# Designing a minibinder for a Nitrosomonas avidin family protein

The site on this target, an avidin family protein from Nitrosomonas, is mostly a face of beta strands where hydrophobic side chains lie among threonines and acidic groups. A helical binder, here 86 residues long, has to cover the greasy patches without stranding polar groups away from water or a partner.

Nothing here is measured in a lab: the structures are predicted, and each effect is called from a computed assessment of the interface.

Target sequence: MSTDFTNWQIFQSNEDVLIIHSTLNGDQLTGTVVTDDEELVGQLNGSVTGTGFGSIADFKIFWDDGSVGSYLGTLDHDIRLVGITFSVDDPVTQETFVSS

Starting binder: LTEEEKKKAEKGAKEAKEILKKKGINLETAKEEFIKEHGEENFYVNDFFAFLTLRYSEAFKKISKEDFKELVTALEYAFMLELLLQ

Here is the predicted structure of the unmutated complex.
């Protein structure tokens, strides 16, 4: 994983894999996302903000099929983002994720 | 630590324990597991939280977004207290 969130991936507990090309400008995170099978393309928008002792990433992926995924995670010492994700339209279907 | 920081750390430890307990996770047991697997010298709040999310992923599939955010904040404050002991 890039320390600046440029080219990275998300691995979800349901085995979905996302390929992300993004820019972190200040705390604003924006980019494009593609599923590893290239069947879906989406746009990423959200934030990575510092807390007193760490960072929280809170962003959404707006998929071209109209669905929206929400991502909430923290960076660990190895600069991995780890957290939870859910579909905005079906929030009870929640997965964990890790980046690389 | 200032007296204010000490109060926040104690409150954080209590809150983290309560949130994790609702999901069947004993905070002290999880700390011991982390230390056994990764070493006390690597016991940082962000690494511990990543460990919790991945090791107890079934619980984290069901945690509310509010509790997830509260747990992050609570653990950050708790690490200002005895959970950071060497």

Each design is built on the reference, meaning the best binder so far, and compared with it. Residues belong to the binder unless marked as the target's.

## V to M at position 45, K to R at position 61

V45, on helix 3, only grazes target F53. K61, on helix 4, makes a backbone hydrogen bond to target Q94 and a salt bridge with target E95. Predicted binding for this variant shows a loss relative to the reference. M45 finds no lasting contact, while R61 keeps the lysine's interactions and adds a hydrogen bond, so the contacts do not readily explain the loss.

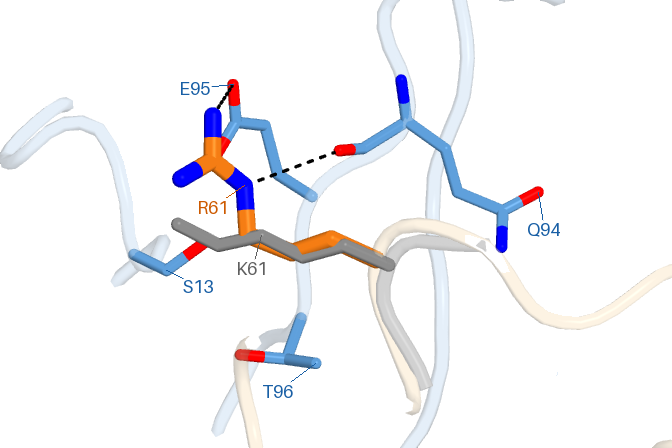
K to R at position 61, with the old side chain gray, the new one orange, and target residues including Q94 and E95 blue. Only one of the repeated predictions is pictured each time, with dashes for its possible hydrogen bonds; only those that persist from model to model count as bonds in the text.

## K to N at position 61, M to Y at position 80

K61 pairs with target E95, and M80, on helix 5, rests against target F53. Introduced together, the swaps are a large setback for predicted binding. The design cannot be placed reliably on the target. Asparagine cannot keep the salt bridge and tyrosine is stiffer than methionine, so either could contribute.

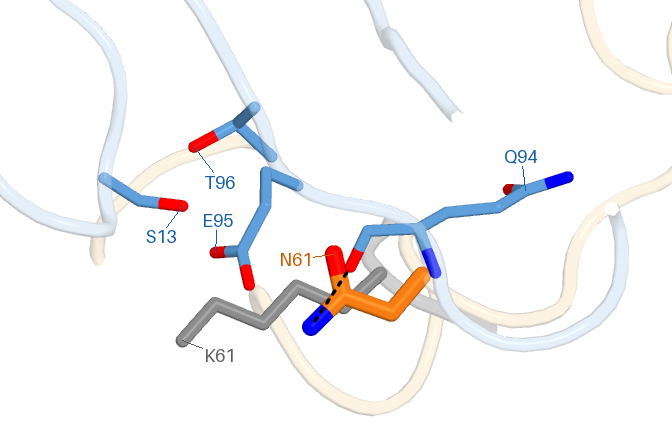
K to N at position 61, with target Q94 and E95.

## F to W at position 49, K to R at position 61

F49, on helix 3, lies against target T74, and K61 meets target Q94 and E95. After the swaps, the binder is predicted to hold on far more loosely than the reference does. No dependable bound arrangement emerges. Tryptophan may be too bulky here, although the arginine could share the blame.

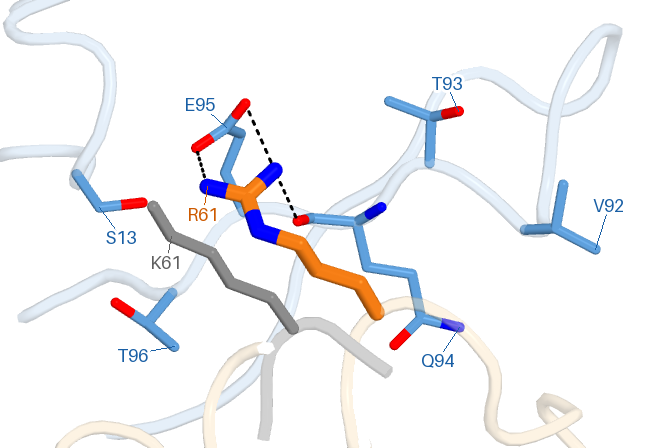
K to R at position 61, with target S13 and V92 through T96.

## N to H at position 46, F to T at position 49

N46, on helix 3, touches target L75 and D76 and hydrogen bonds to the backbone of the former. F49 covers target T74. Modelled binding after these swaps is far better than that of the reference, and this design becomes the new reference.

H46 keeps the hydrogen bond and spreads over target G54, S55, T74 and D76. T49 only brushes target T74, and V72 loses contact with target I56. The flat, polar imidazole plausibly suits this stretch of small residues, and a smaller neighbour one turn away may give it room, but neither swap is tested alone.

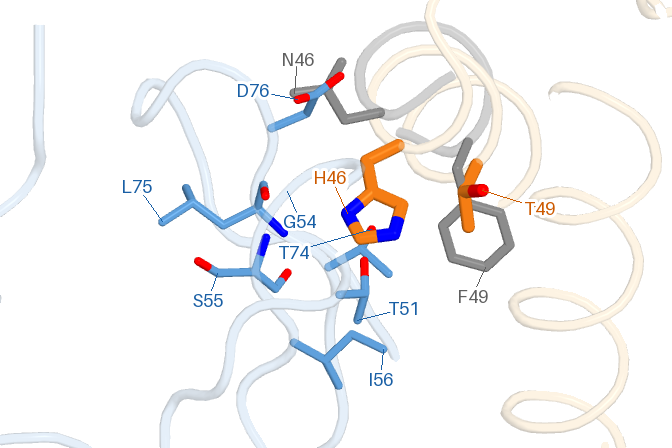
N to H at position 46 and F to T at position 49, with target G54, S55 and T74 through D76.

## A to L at position 50, K to A at position 61

A50, on helix 3, sits against target V82, and K61 pairs with target E95. When binding is computed for this variant, the result is a large loss. Its placement is uncertain. Leucine may overfill a space suited to a methyl group, while alanine gives up the salt bridge.

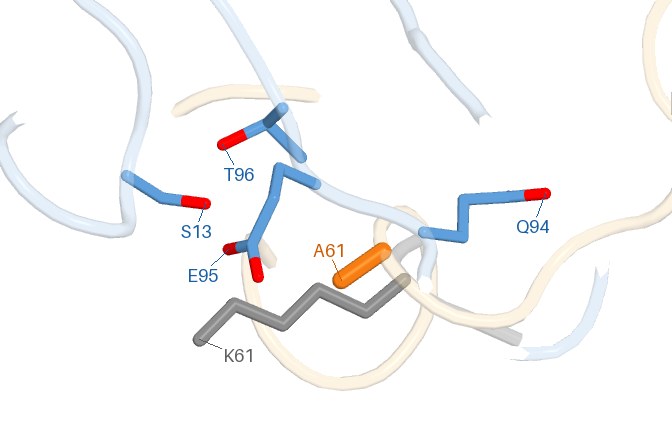
K to A at position 61, laid onto the reference pose, with target Q94 and E95.

## N to S at position 26, T to I at position 53

N26 is a loop residue with no stable target contact. T53, on helix 3, nestles against target V82, G83 and T96. In this binder, the pair is a setback for predicted binding. S26 stays out of contact and I53 meets the same residues as before. S57 gains target T96, but Y44 loses target H77 and H46 loses target S55 and T74, suggesting that the binder shifts.

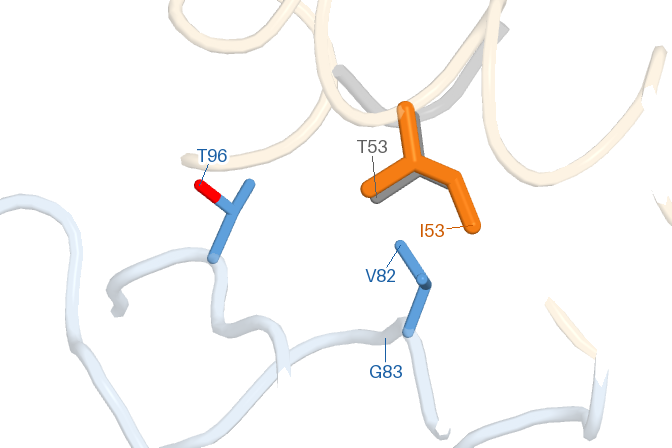
T to I at position 53, with target V82, G83 and T96.

## H to L at position 46, K to V at position 69

H46 hydrogen bonds to the backbone of target L75. K69, on helix 5, forms a salt bridge with target D58 and leans on target L72. With both replaced, the binder is expected to hold on far more loosely than the reference. There is no trustworthy pose to inspect, but neither new side chain can supply those polar interactions.

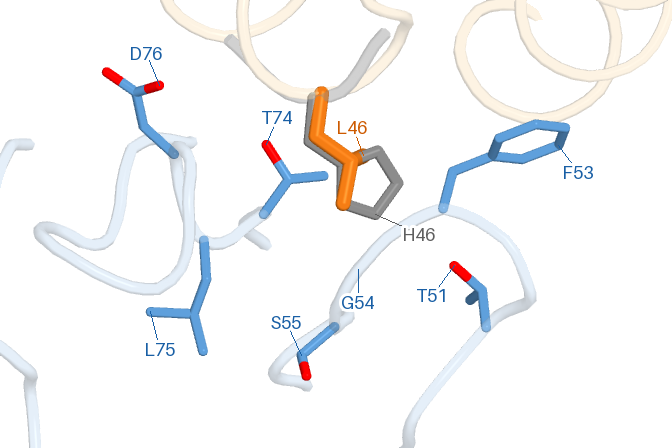
H to L at position 46, with target G54, S55 and T74 through D76.

## T to I at position 53, I to M at position 63

T53 contacts target V82, G83 and T96. I63, in a loop, presses on target I84 and makes a backbone hydrogen bond to target Q94. Predicted binding after the swaps is far worse than that of the reference. I53 keeps its neighbours and F68 gains target G73, but M63 only skims its two partners. Flexible methionine may anchor the loop less well than branched isoleucine.

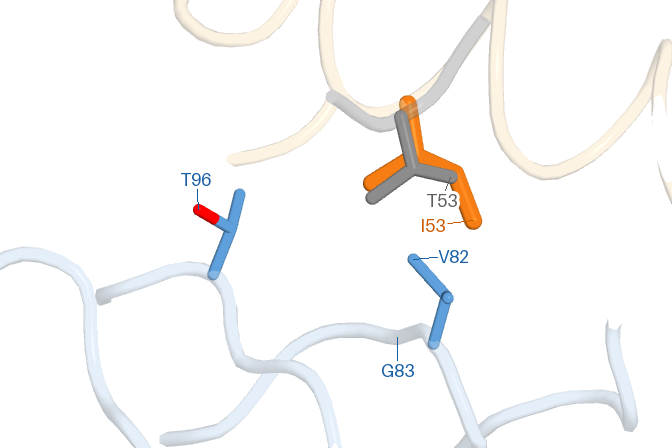
T to I at position 53, beside target V82, G83 and T96.

## K to Y at position 65, E to Y at position 76

Both sit on helix 5. K65 pairs with target D58, hydrogen bonds to target S70 and lies across target L72 and F86. E76 hydrogen bonds to target T51 and touches target F53. The computed result for binding is a large loss relative to the reference.

Y65 keeps the packing but trades the salt bridge for a hydrogen bond, and Y76 has no lasting partner. H46 also loses its bond to target L75. A few new contacts elsewhere apparently cannot make up for these polar links.

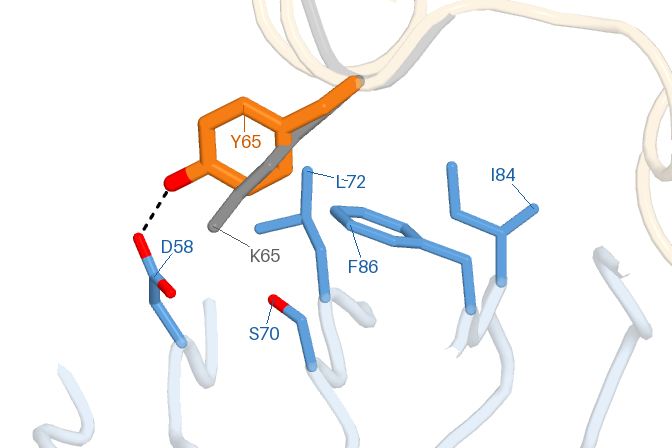
K to Y at position 65, with target D58, S70, L72 and F86.

## H to L at position 46, T to V at position 53

H46 spans target G54, S55, T74 and D76 and bonds to target L75, while T53 meets target V82, G83 and T96. Together, the swaps are a large setback for modelled binding. L46 touches target F53, G54 and D76 without a hydrogen bond, V53 keeps the threonine's contacts, and D47 loses a hydrogen bond to target H77. Packing grows elsewhere, but seems a poor substitute for the lost bonds.

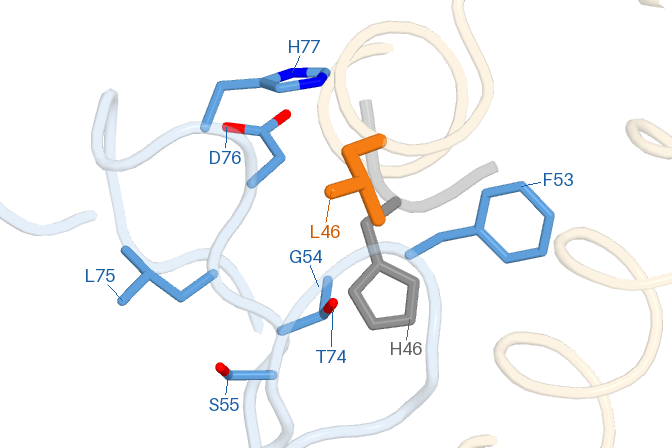
H to L at position 46, with target F53, G54, L75 and D76.

## N to S at position 26, T to V at position 49

N26 has no regular partner on the target, and T49 only brushes target T74. After the swaps, the binder is predicted to hold on more tightly than the reference does, and both are carried forward in the new reference.

V49 now packs against target T74, although H46 loses target D76 and M80 loses target F53. Valine has threonine's shape with a methyl in place of the hydroxyl, which may improve the fit without adding bulk. S26 still makes no steady contact, but an indirect contribution cannot be excluded.

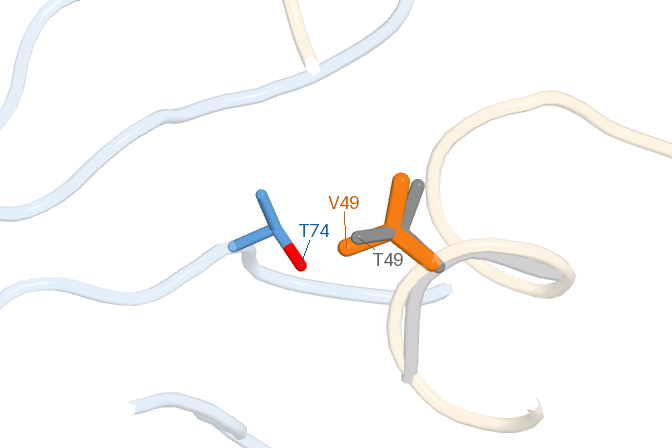
T to V at position 49, with target T74.

## T to I at position 53, S to E at position 57

T53 rests on target V82, G83 and T96, and S57, on helix 4, just reaches the last of these. Computed binding with these swaps is worse than that of the reference. I53 keeps the same partners, while E57 touches target S13 and hydrogen bonds to target T96. Added contacts do not explain a loss, though isoleucine's fit or partial burial of the new charge might.

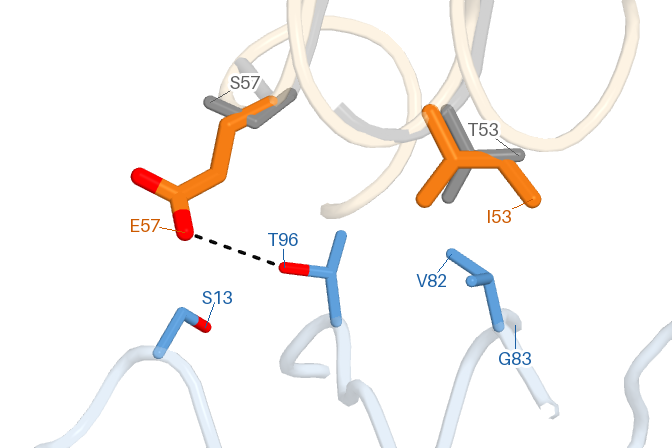
T to I at position 53 and S to E at position 57, with target S13, V82, G83 and T96.

## T to I at position 53, F to V at position 79

T53 covers the patch around target G83, and F79, on helix 5, grazes target F53. For this variant, the binding prediction is a large loss. I53 stays on its patch, but V79 falls out of contact, V45 loses target F53, and F60 loses its backbone hydrogen bond to target Q94. The phenylalanine may help brace the binder's helices.

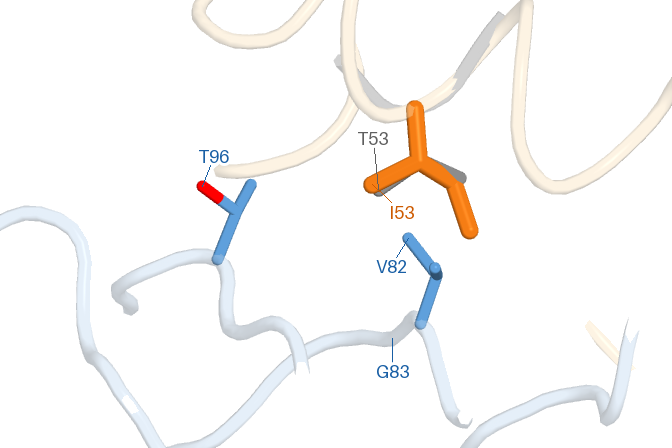
T to I at position 53, alongside target V82, G83 and T96.

## L to M at position 52, T to I at position 53

L52, on helix 3, has no stable target contact, while T53 faces target V82, G83 and T96. Introduced into the reference, the swaps are a predicted setback. M52 remains out of contact and I53 keeps the same partners. H46 rearranges, gaining hydrogen bonds to target T51 and T74, and V72 loses target T74. Isoleucine at position 53 has now lost with several different companion swaps, which suggests that it fits poorly.

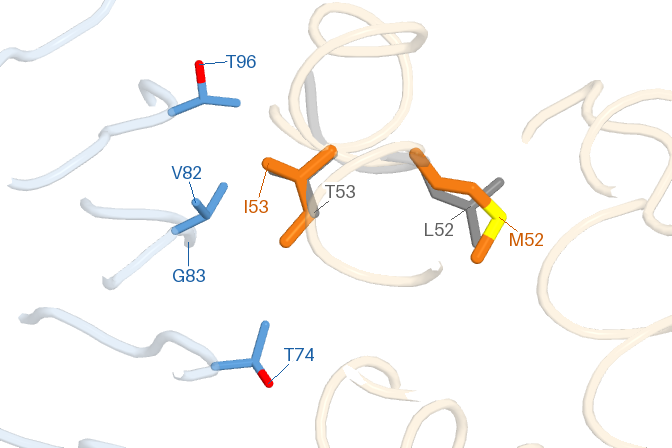
T to I at position 53 and L to M at position 52, with target T74, V82, G83 and T96.

## D to S at position 47, A to P at position 50

D47, on helix 3, hydrogen bonds to the backbone and side chain of target H77, despite the like charge of target D76 nearby. A50 touches target D76 and V82. After the swaps, the modelled binder holds on far more loosely than the reference. Its position on the target is unresolved. Proline probably disturbs the helix, and serine may be too short to keep both bonds.

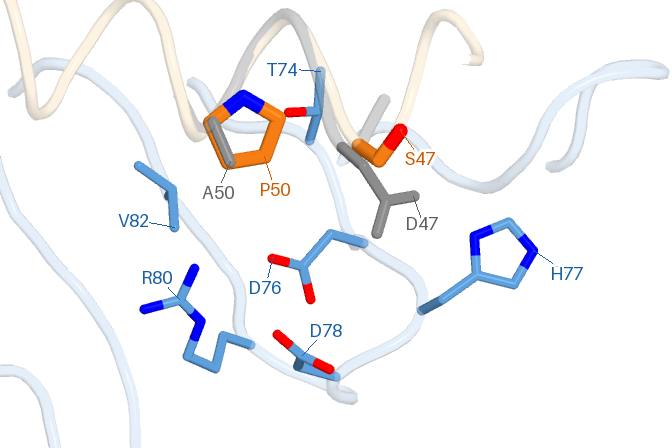
D to S at position 47 and A to P at position 50, laid onto the reference pose, with target D76, H77 and V82.

## D to H at position 47, E to M at position 76

D47 hydrogen bonds to target H77, and E76 to target T51. Expected binding after these swaps is far worse than that of the reference. No reliable complex is predicted. Losing both carboxylates' hydrogen bonds may outweigh any relief from repulsion by target D76.

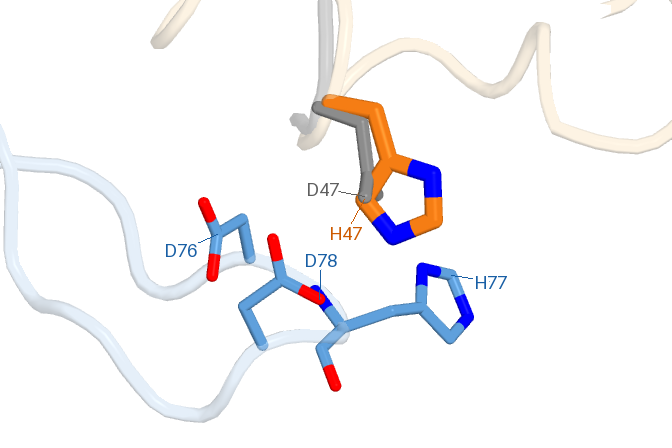
D to H at position 47, laid onto the reference pose, with target D76, H77 and D78.

## K to R at position 69, E to F at position 76

K69 pairs with target D58 and touches target L72, while E76 bonds to target T51 and lies against target F53. Modelling of this variant's binding gives a large loss. R69 preserves the lysine's contacts, whereas F76 keeps only target F53. H46 also loses target S55, and V49 loses target T74. The missing hydrogen bond is a plausible cause, though it is not isolated.

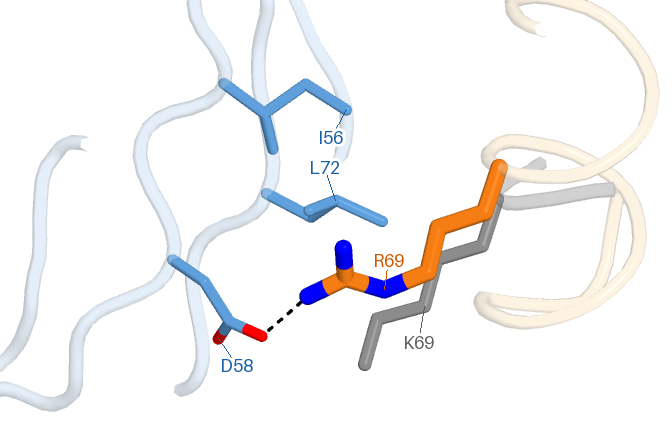
K to R at position 69, with target I56, D58 and L72.

## What this target wants from a binder

The best design carries N to S at position 26, N to H at position 46 and F to V at position 49. It is predicted to bind far better than the starting binder, with a confidently modelled interface.

Final binder: LTEEEKKKAEKGAKEAKEILKKKGISLETAKEEFIKEHGEENFYVHDFVAFLTLRYSEAFKKISKEDFKELVTALEYAFMLELLLQ

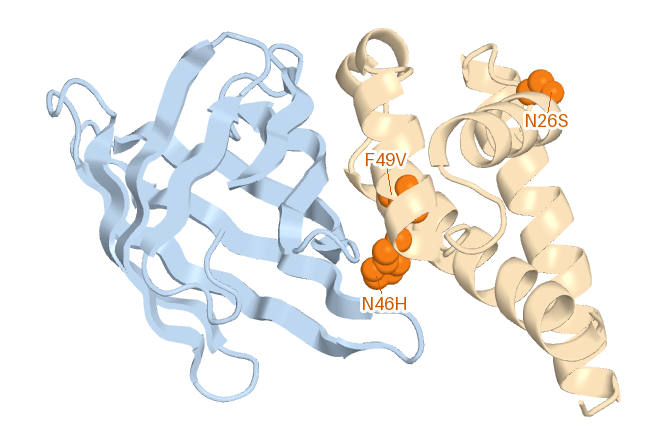
The final complex, with the target pale blue, the binder pale orange and side chains that differ from the start as orange spheres.

Because the swaps come in pairs, preferences at single positions are inferences. On helix 3, the predictions favor histidine at position 46 to bond with the backbone of target S55 and L75, and aspartate at 47 for target H77. They favor compact residues where this helix meets the strands: valine at 49, alanine at 50 and threonine at 53.

Elsewhere, they favor keeping the hydrophobic cover of F60, I63 and F68 over target I84, though only I63 is varied. They also favor K61 beside target E95, positive charges at 65 and 69 for target D58, and glutamate at 76 to bond with target T51.

The predictions argue against extra bulk at positions 49, 50 and 53, proline within helix 3, and trading hydrogen-bonding or salt-bridging side chains for greasy ones.